# Shaping a minibinder against a bacterial cytochrome c domain

The target is a bacterial protein containing a cytochrome c domain. Its site combines helices with loops rich in proline, aromatic and basic residues.

Target sequence: MRLAWPLFLLLAACGEKPPDPAQLALGVKLYAEHCASCHGAKLEGQPNWRKRLPNGRFPAPPHDDSGHTWHHPDEVLIGITKHGLVPPYGPPGYESDMPGFAGKLSDDEIRAVLAYIESHWSADVRKLRGEMLRGRSN

Starting 65-residue minibinder: GEEELFEKYKDLLEEFARRYGHIVTYEEKLEAFAKAYRARTGEPDSEESREIARILLNEYFYPGI

Co-folded model of the target and the binder:
């Protein structure tokens, strides 16, 4: 009789839970409906997004690894999504074409959109963001 | 211009983000970065150094978000 028990060492990635599938499905839908027209269906943003438009405002940035969305804690992202780029989470007097979504999307719906965006980030970006969020002094 | 200024201090912004990216309020993040900028450059605390820090912080963290 052959030993039919392969020893599988499940090397689970410690410290990260997989996203809730229902939350991701909701995020896919809401991103397509509310975000993709500006931020791109592939999260690629608008052309030349680092350069000001003639009116002084920036185009919509990417939400993938190449943007700067992952530079922010979730609290900042939620606050800016709800209320726009205003204090306390955004700069005072900042002019942006991104609307506030309070009253259009619930908190859970905003979290679902953010979960969808975050699911696109590479392992390297996730690691760097985790280090930033812990605030390590090295 | 702003573009040249950003390229000159991009490494400072990246280092700052690793250590202080967890700060949630804009005002606290700006105050912390202004200190980092002055420490890097030797510039005094002035309207000019505060404005440069503001431009750099906004360009790194907030363009079009």
């Amino acid at each position: 009789m052959r030993l039919a028990w392969p020893l599988f060492l499940l090397l689970a990635a410690c410290g990260e839970k997989p996203p809730d599938p229902a939350q991701l499905a909701l995020g896919v839908k809401l991103y397509a409906e509310h975000c993709a027209s500006c931020h791109g269906a592939k999260l690629e943003g608008q052309p030349n997004w680092r350069k000001r438009l003639p009116n002084g405002r920036f185009p919509a940035p990417p939400h993938d690894d190449s943007g700067h969305t992952w530079h922010h804690p979730d609290e900042v992202l939620i606050g800016i999504t709800k209320h726009g780029l205003v204090p306390p989470y955004g700069p005072p007097g900042y002019e942006s074409d991104m609307p506030g979504f309070a009253g259009k999307l619930s908190d859970d719906e905003i979290r679902a959109v953010l979960a969808y965006i975050e699911s696109h980030w590479s392992a390297d970006v996730r690691k760097l963001r985790g280090e930033m969020l812990r605030g390590r002094s090295n | 211009g702003e573009e040249e200024l950003f390229e000159k201090y991009k490494d400072l912004l990246e280092e700052f983000a690793r250590r202080y990216g967890h700060i949630v309020t804009y005002e606290e993040k700006l105050e912390a970065f202004a200190k980092a900028y002055r420490a890097r450059t030797g510039e005094p605390d002035s309207e000019e150094s505060r404005e440069i820090a503001r431009i750099l912080l906004n360009e790194y963290f907030y363009p079009g978000i």

Every structure and binding outcome here is computed, not measured. Substitutions always refer to the binder, and each mutant is built on the best design so far and compared with it.

## The helix ends and neighboring loops

Y26F+Y60N+Y62L replaces tyrosines that touch the target's Pro88 and Gly90–Pro92 (Tyr26), His68 and His71 (Tyr60), and His72, Pro91 and Tyr94 (Tyr62). With these substitutions, the binder is predicted to grip far worse. The replacements lose target Pro92, His71, and His72 and Tyr94, respectively. Lost ring packing is a plausible cause, though no position is isolated.

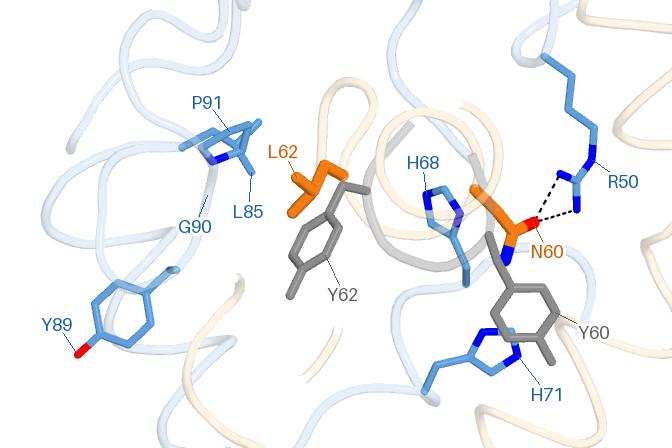
Y62L and Y60N near target His68, His71 and Pro91, with old side chains gray, new ones orange and target residues blue. These views use one predicted model apiece and draw its polar contacts as dashes; the description keeps to bonds found in a majority of the models.

I23Y changes a loop residue that only grazes target Pro73. The way I see it, this is a non-event for predicted binding, and the starting design stays. The tyrosine merely brushes target Pro73 and Val76, so it probably sits too far out to help.

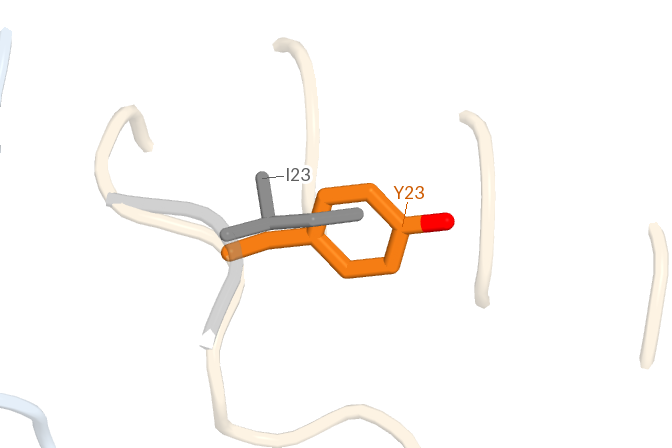
I23Y, with no target residue close enough to draw.

In R18L+T25D+N58E+Y62F, Arg18 skims the target around Met132, Thr25 skims its Pro88, and Asn58 and Tyr62 lean on its Pro91. Under these substitutions, predicted affinity hardly moves, and none is kept. Asp25 settles against target Pro88, while Phe62 adds packing on target Leu85, Gly90 and Tyr94. The binder's Tyr62 hydroxyl therefore looks dispensable.

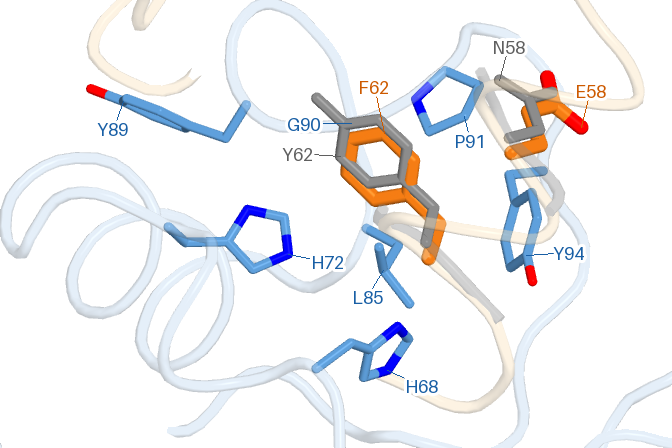
Y62F and N58E near target His72, Leu85 and Pro91.

R18Y+K29M+P44E+Y62F revisits Arg18 and Tyr62 alongside Lys29 and Pro44, which have no lasting target contact. The computed outcome is a less stable complex. Tyr18 gains packing on target Leu128, Met132 and Arg136, but binder Val24 loses target Tyr89, and binder Gly64 its bond to target Tyr94. These contacts identify no clear culprit.

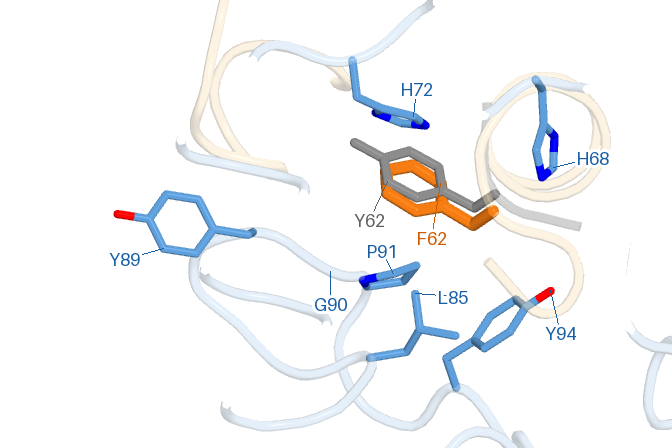
Y62F near target His72, Leu85 and Tyr94.

H22R+T25S+Y26R+E59R alters His22 on target Leu133, Thr25 and Tyr26 by target Pro88, and Glu59, which forms a salt bridge with target Arg52. With this set, the modelled grip is worse. The bridge disappears, Arg22 makes only light contact, and Arg26 misses target Pro92. Arg59 also lies near target Arg50, suggesting charge repulsion.

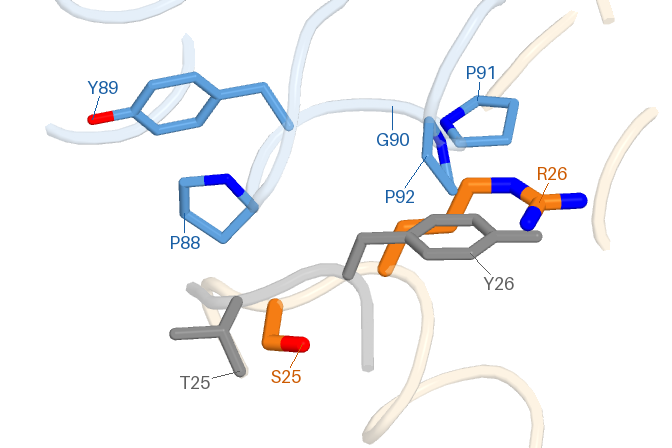
Y26R and T25S beside target Pro88–Pro92.

## Helix 3 and the tail

G64Y changes a tail glycine whose backbone hydrogen-bonds to target Tyr94. I read it as a gain for predicted binding, and it becomes the best design so far. The ring lies against the target's His39, Pro59, Ala60, Pro61, Asp97 and Met98, probably covering surface that glycine leaves exposed.

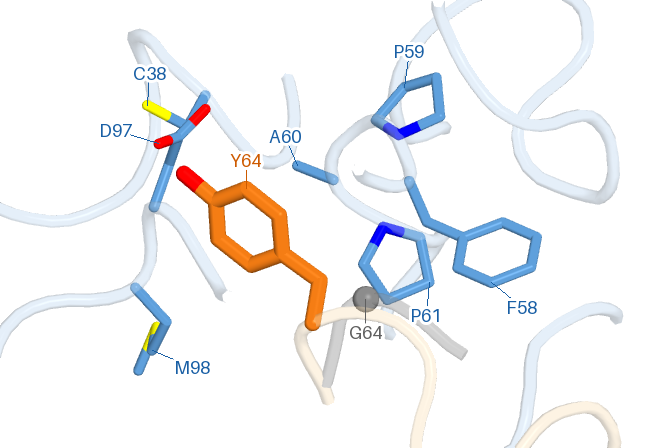
G64Y near target Pro59, Pro61 and Met98.

F6I+R18F+E59R+Y64G removes that ring and changes Phe6 on target Arg50, Arg18 near target Met132, and Glu59 opposite target Arg52. Under these substitutions, expected affinity moves downward. Phe18 gains packing, but Ile6 loses contact, and both the position 59 salt bridge and the Tyr64 packing vanish. Any of these losses could contribute.

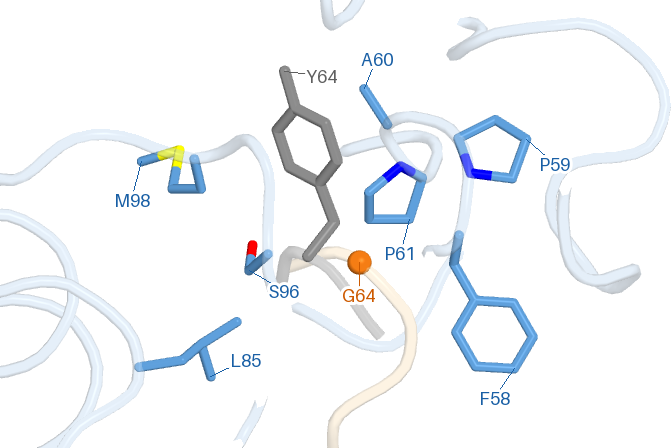
Y64G near target Pro59, Pro61 and Met98.

T25M+Y26R+N58M+F61N changes Thr25, Tyr26 and Asn58 along the target's Pro88–Pro92 loop, plus Phe61 on its His71 and His72. The predicted outcome is a greatly destabilized complex. No reliable binding arrangement emerges, so blaming the lost aromatic rings remains a guess.

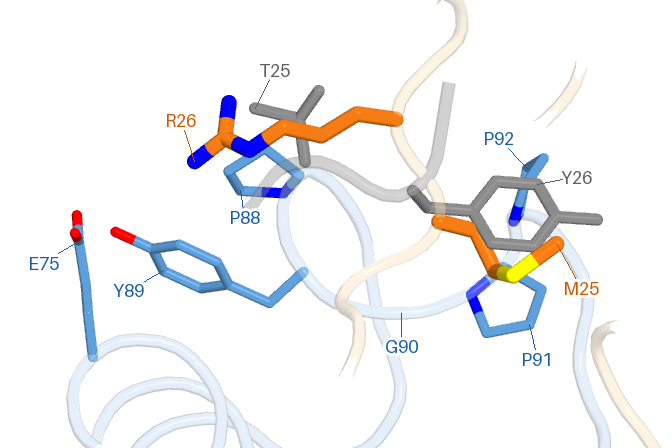
Y26R and T25M overlaid on the parent design's pose, beside target Pro88–Pro92.

E59Y+Y60F+P63Q replaces Glu59, paired with target Arg52, Tyr60 on target His71, and Pro63 on target Phe58 and His68. With these substitutions, the binder is predicted to grip better, and all carry forward. Tyr59 gives up the salt bridge but still touches target Phe58, and Phe60 retains target His71. Gln63 adds packing on target Trp49 and a hydrogen bond to its backbone. That reach may help, although the credit belongs to the set.

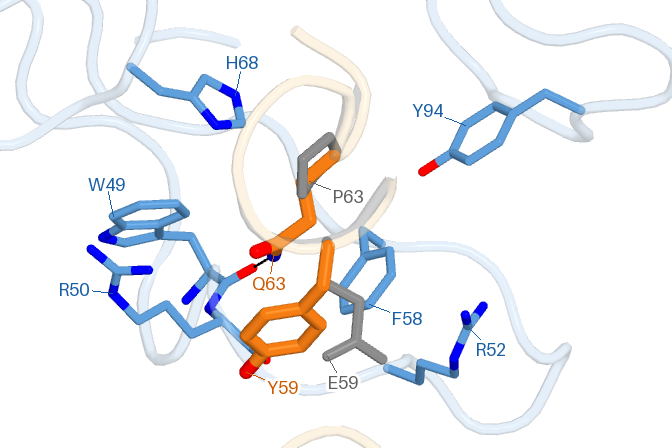
P63Q and E59Y near target Trp49, Arg52 and Phe58.

F6L+Y64G+I65Q changes Phe6 on target Arg50, Tyr64 on the patch around target Pro61, and Ile65 on target His72, Ile80 and Leu85. As I see it, predicted binding is about the same, and the set is not kept. The ring packing disappears, while Gln65 makes a backbone hydrogen bond to target Ser96. This may compensate, suggesting that the value of binder Tyr64 depends on its neighbors.

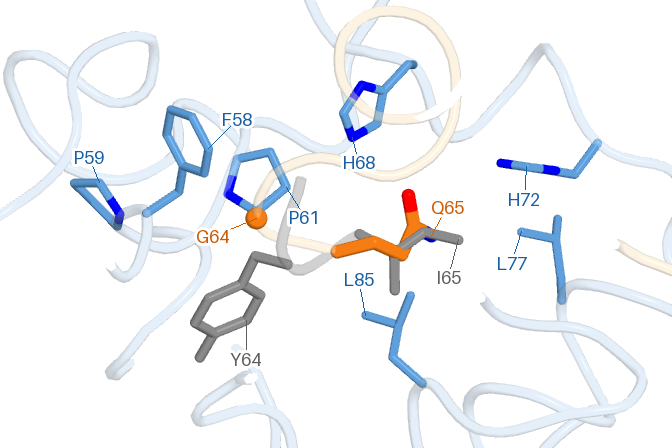
Y64G and I65Q near target Pro61, His72 and Leu85.

R19L+Q63R+I65V alters Arg19, which brushes target Gly135 and Ser137, Gln63 on target Trp49, and Ile65 again. Under this set, computed affinity stays about level, so nothing carries forward. Leu19 meets target Arg136, and Val65 retains target Ile80 and Leu85. Arg63 still lies against target Trp49 but loses that hydrogen bond and approaches the target's like-charged Arg50. Gains and losses may cancel.

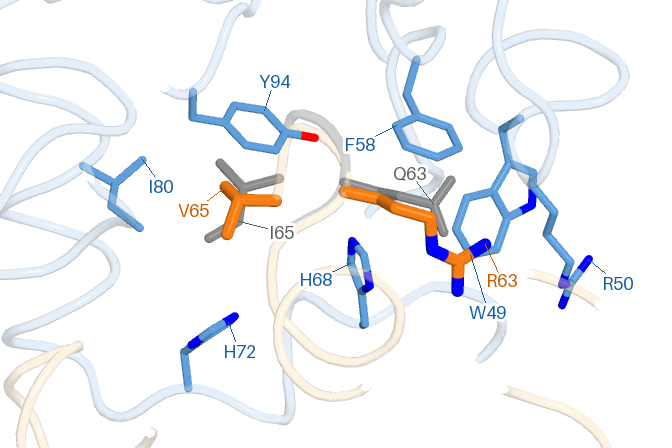
Q63R and I65V near target Trp49, Arg50 and Ile80.

## The target's proline-rich loop and nearby helices

Y26R+F60H+Y62F changes Tyr26 on target Gly90–Pro92, Phe60 on target His71, and Tyr62 among target His72, Leu85, Gly90 and Pro91. The modelled outcome is a much less stable complex. Arg26 loses target Pro92, His60 loses target His71, and Phe62 loses target His72 and Leu85. Since Y62F appears in an earlier neutral mutant, the other substitutions are likelier causes.

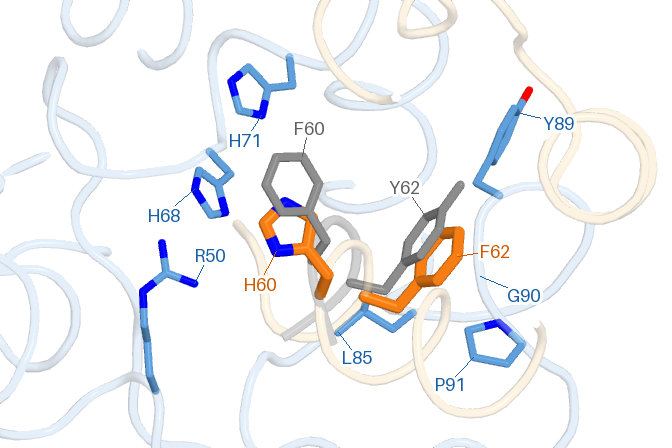
Y62F and F60H near target His68, His71 and Leu85.

E3D+H22I+Y26I alters Glu3, paired with target Lys51, His22 on target Leu133 and Gly135, and Tyr26 on the proline-rich loop. With these substitutions, the predicted grip is far worse. The binder cannot be placed with confidence. Perhaps branched isoleucine fits against prolines less well than a flat ring does.

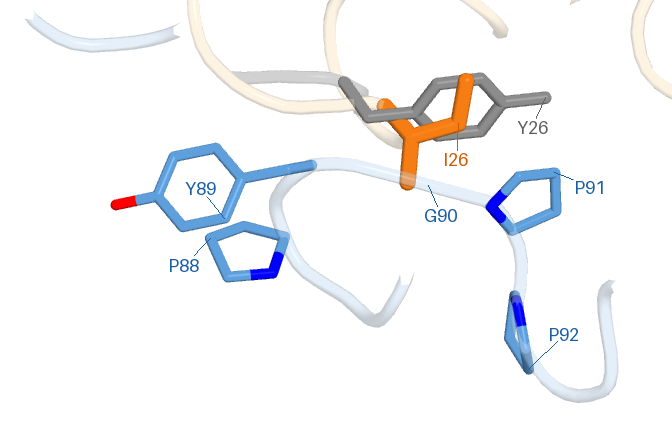
Y26I beside target Pro88–Pro92.

E3Y+V24L+Y26T+F61N revisits binder Glu3, Tyr26 and Phe61 and enlarges Val24, which nestles among target Pro73, Glu75, Val76 and Tyr89. To my eye, this is a large loss for predicted binding. Again there is no trustworthy arrangement to inspect, as in the other mutant lacking both Tyr26 and Phe61.

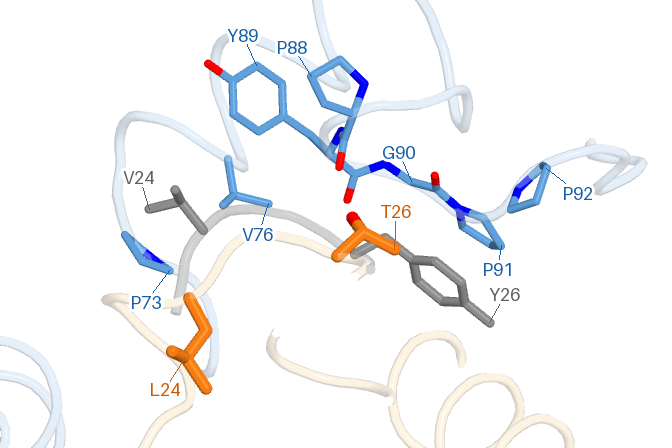
Y26T and V24L overlaid on the parent design's pose, near target Pro73, Val76 and Pro88.

R19Y+G21F+H22I changes Arg19 near target Gly135, Gly21, which grazes target His71, Pro73 and Met132, and His22 on target Leu133. Under this set, predicted affinity falls sharply. Phe21 presses against the target's His71–Pro73, Arg129, Met132 and Leu133, while Tyr19 has no stable contact and binder Tyr64 loses its bond to target Tyr94. The contacts explain little; the binder's loop may need glycine's flexibility.

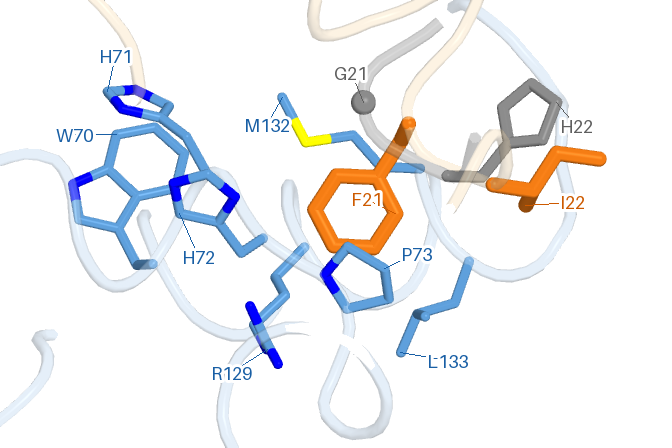
G21F and H22I near target His71, Met132 and Leu133.

## The tail and helix 1

Y62Q replaces the ring lying among target His72, Leu85, Gly90 and Pro91. The computed outcome is a strongly destabilized complex. Gln62 hydrogen-bonds to target Tyr94, but the binder shifts: its Phe61 takes over much of the vacated surface, and its Phe60 leaves target His68 and His71. This lone substitution suggests that a ring at position 62 holds the interface in register.

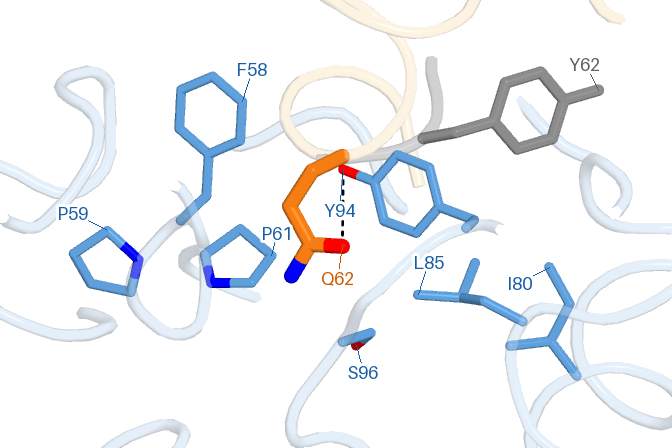
Y62Q near target Phe58, Leu85 and Tyr94.

E3D+K10E+E43L+I65S changes Glu3, paired with target Lys51, the noncontacting Lys10 and Glu43, and Ile65 on target His72, Ile80 and Leu85. With these substitutions, the binder is predicted to grip better, and all are kept. Asp3 preserves the salt bridge, Glu10 skims target Arg50 and His68, and Leu43 stays out of contact. Ser65 only brushes target Ser96 and Met98, while binder Tyr62 gains target Ile80. Better charge matching or a resettled tail could be responsible.

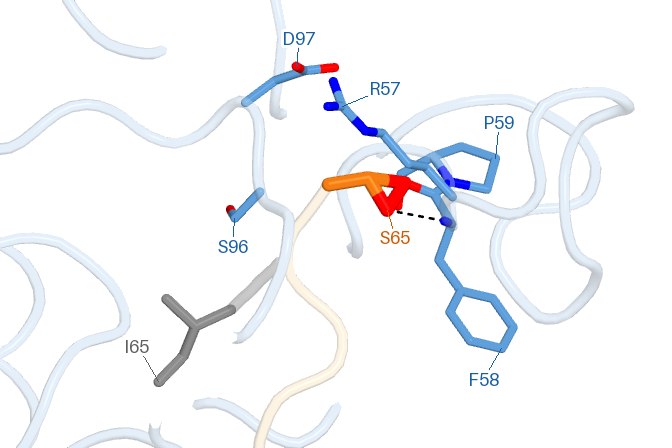
I65S near target Phe58, Ser96 and Asp97, with the parent binder overlaid on the mutant's pose.

## The whole interface

The best design overall carries E3D+K10E+E43L+E59Y+Y60F+P63Q+G64Y+I65S. It is predicted to bind far better than the start, with a confidently modelled interface.

Final sequence: GEDELFEKYEDLLEEFARRYGHIVTYEEKLEAFAKAYRARTGLPDSEESREIARILLNYFFYQYS

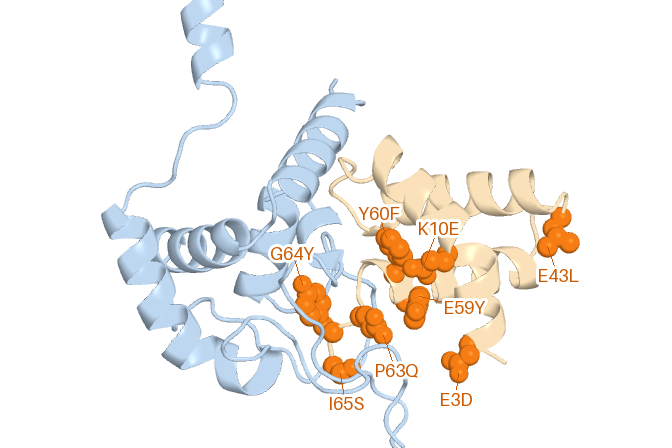
The final complex, with the target pale blue, the binder pale orange and substituted side chains as orange spheres.

The predictions favor an aromatic core on the binder: Phe60 and Phe61 against the target's His68, His71 and His72, and tyrosine, or possibly phenylalanine, at 62 against its Leu85 and Pro91. Binder Tyr64 adds packing around target Pro61 and Met98, though one mutant does about as well without it. Binder Tyr26 covers the proline-rich loop with Val24 nearby, and every mutant replacing Tyr26 fares worse, although it never changes alone.

Around that core, the favored design has Tyr59 on target Phe58, a hydrogen-bonding Gln63 at target Trp49, and acidic residues at 2 and 3 facing target Arg52 and Lys51. Binder position 65 need not be hydrophobic. The predictions argue most directly against losing the ring at 62. More tentatively, because the evidence comes from combined substitutions, they discourage replacing the binder's Tyr26 or Phe61, or putting asparagine or histidine at 60, arginine at 59, or a bulky residue at 21.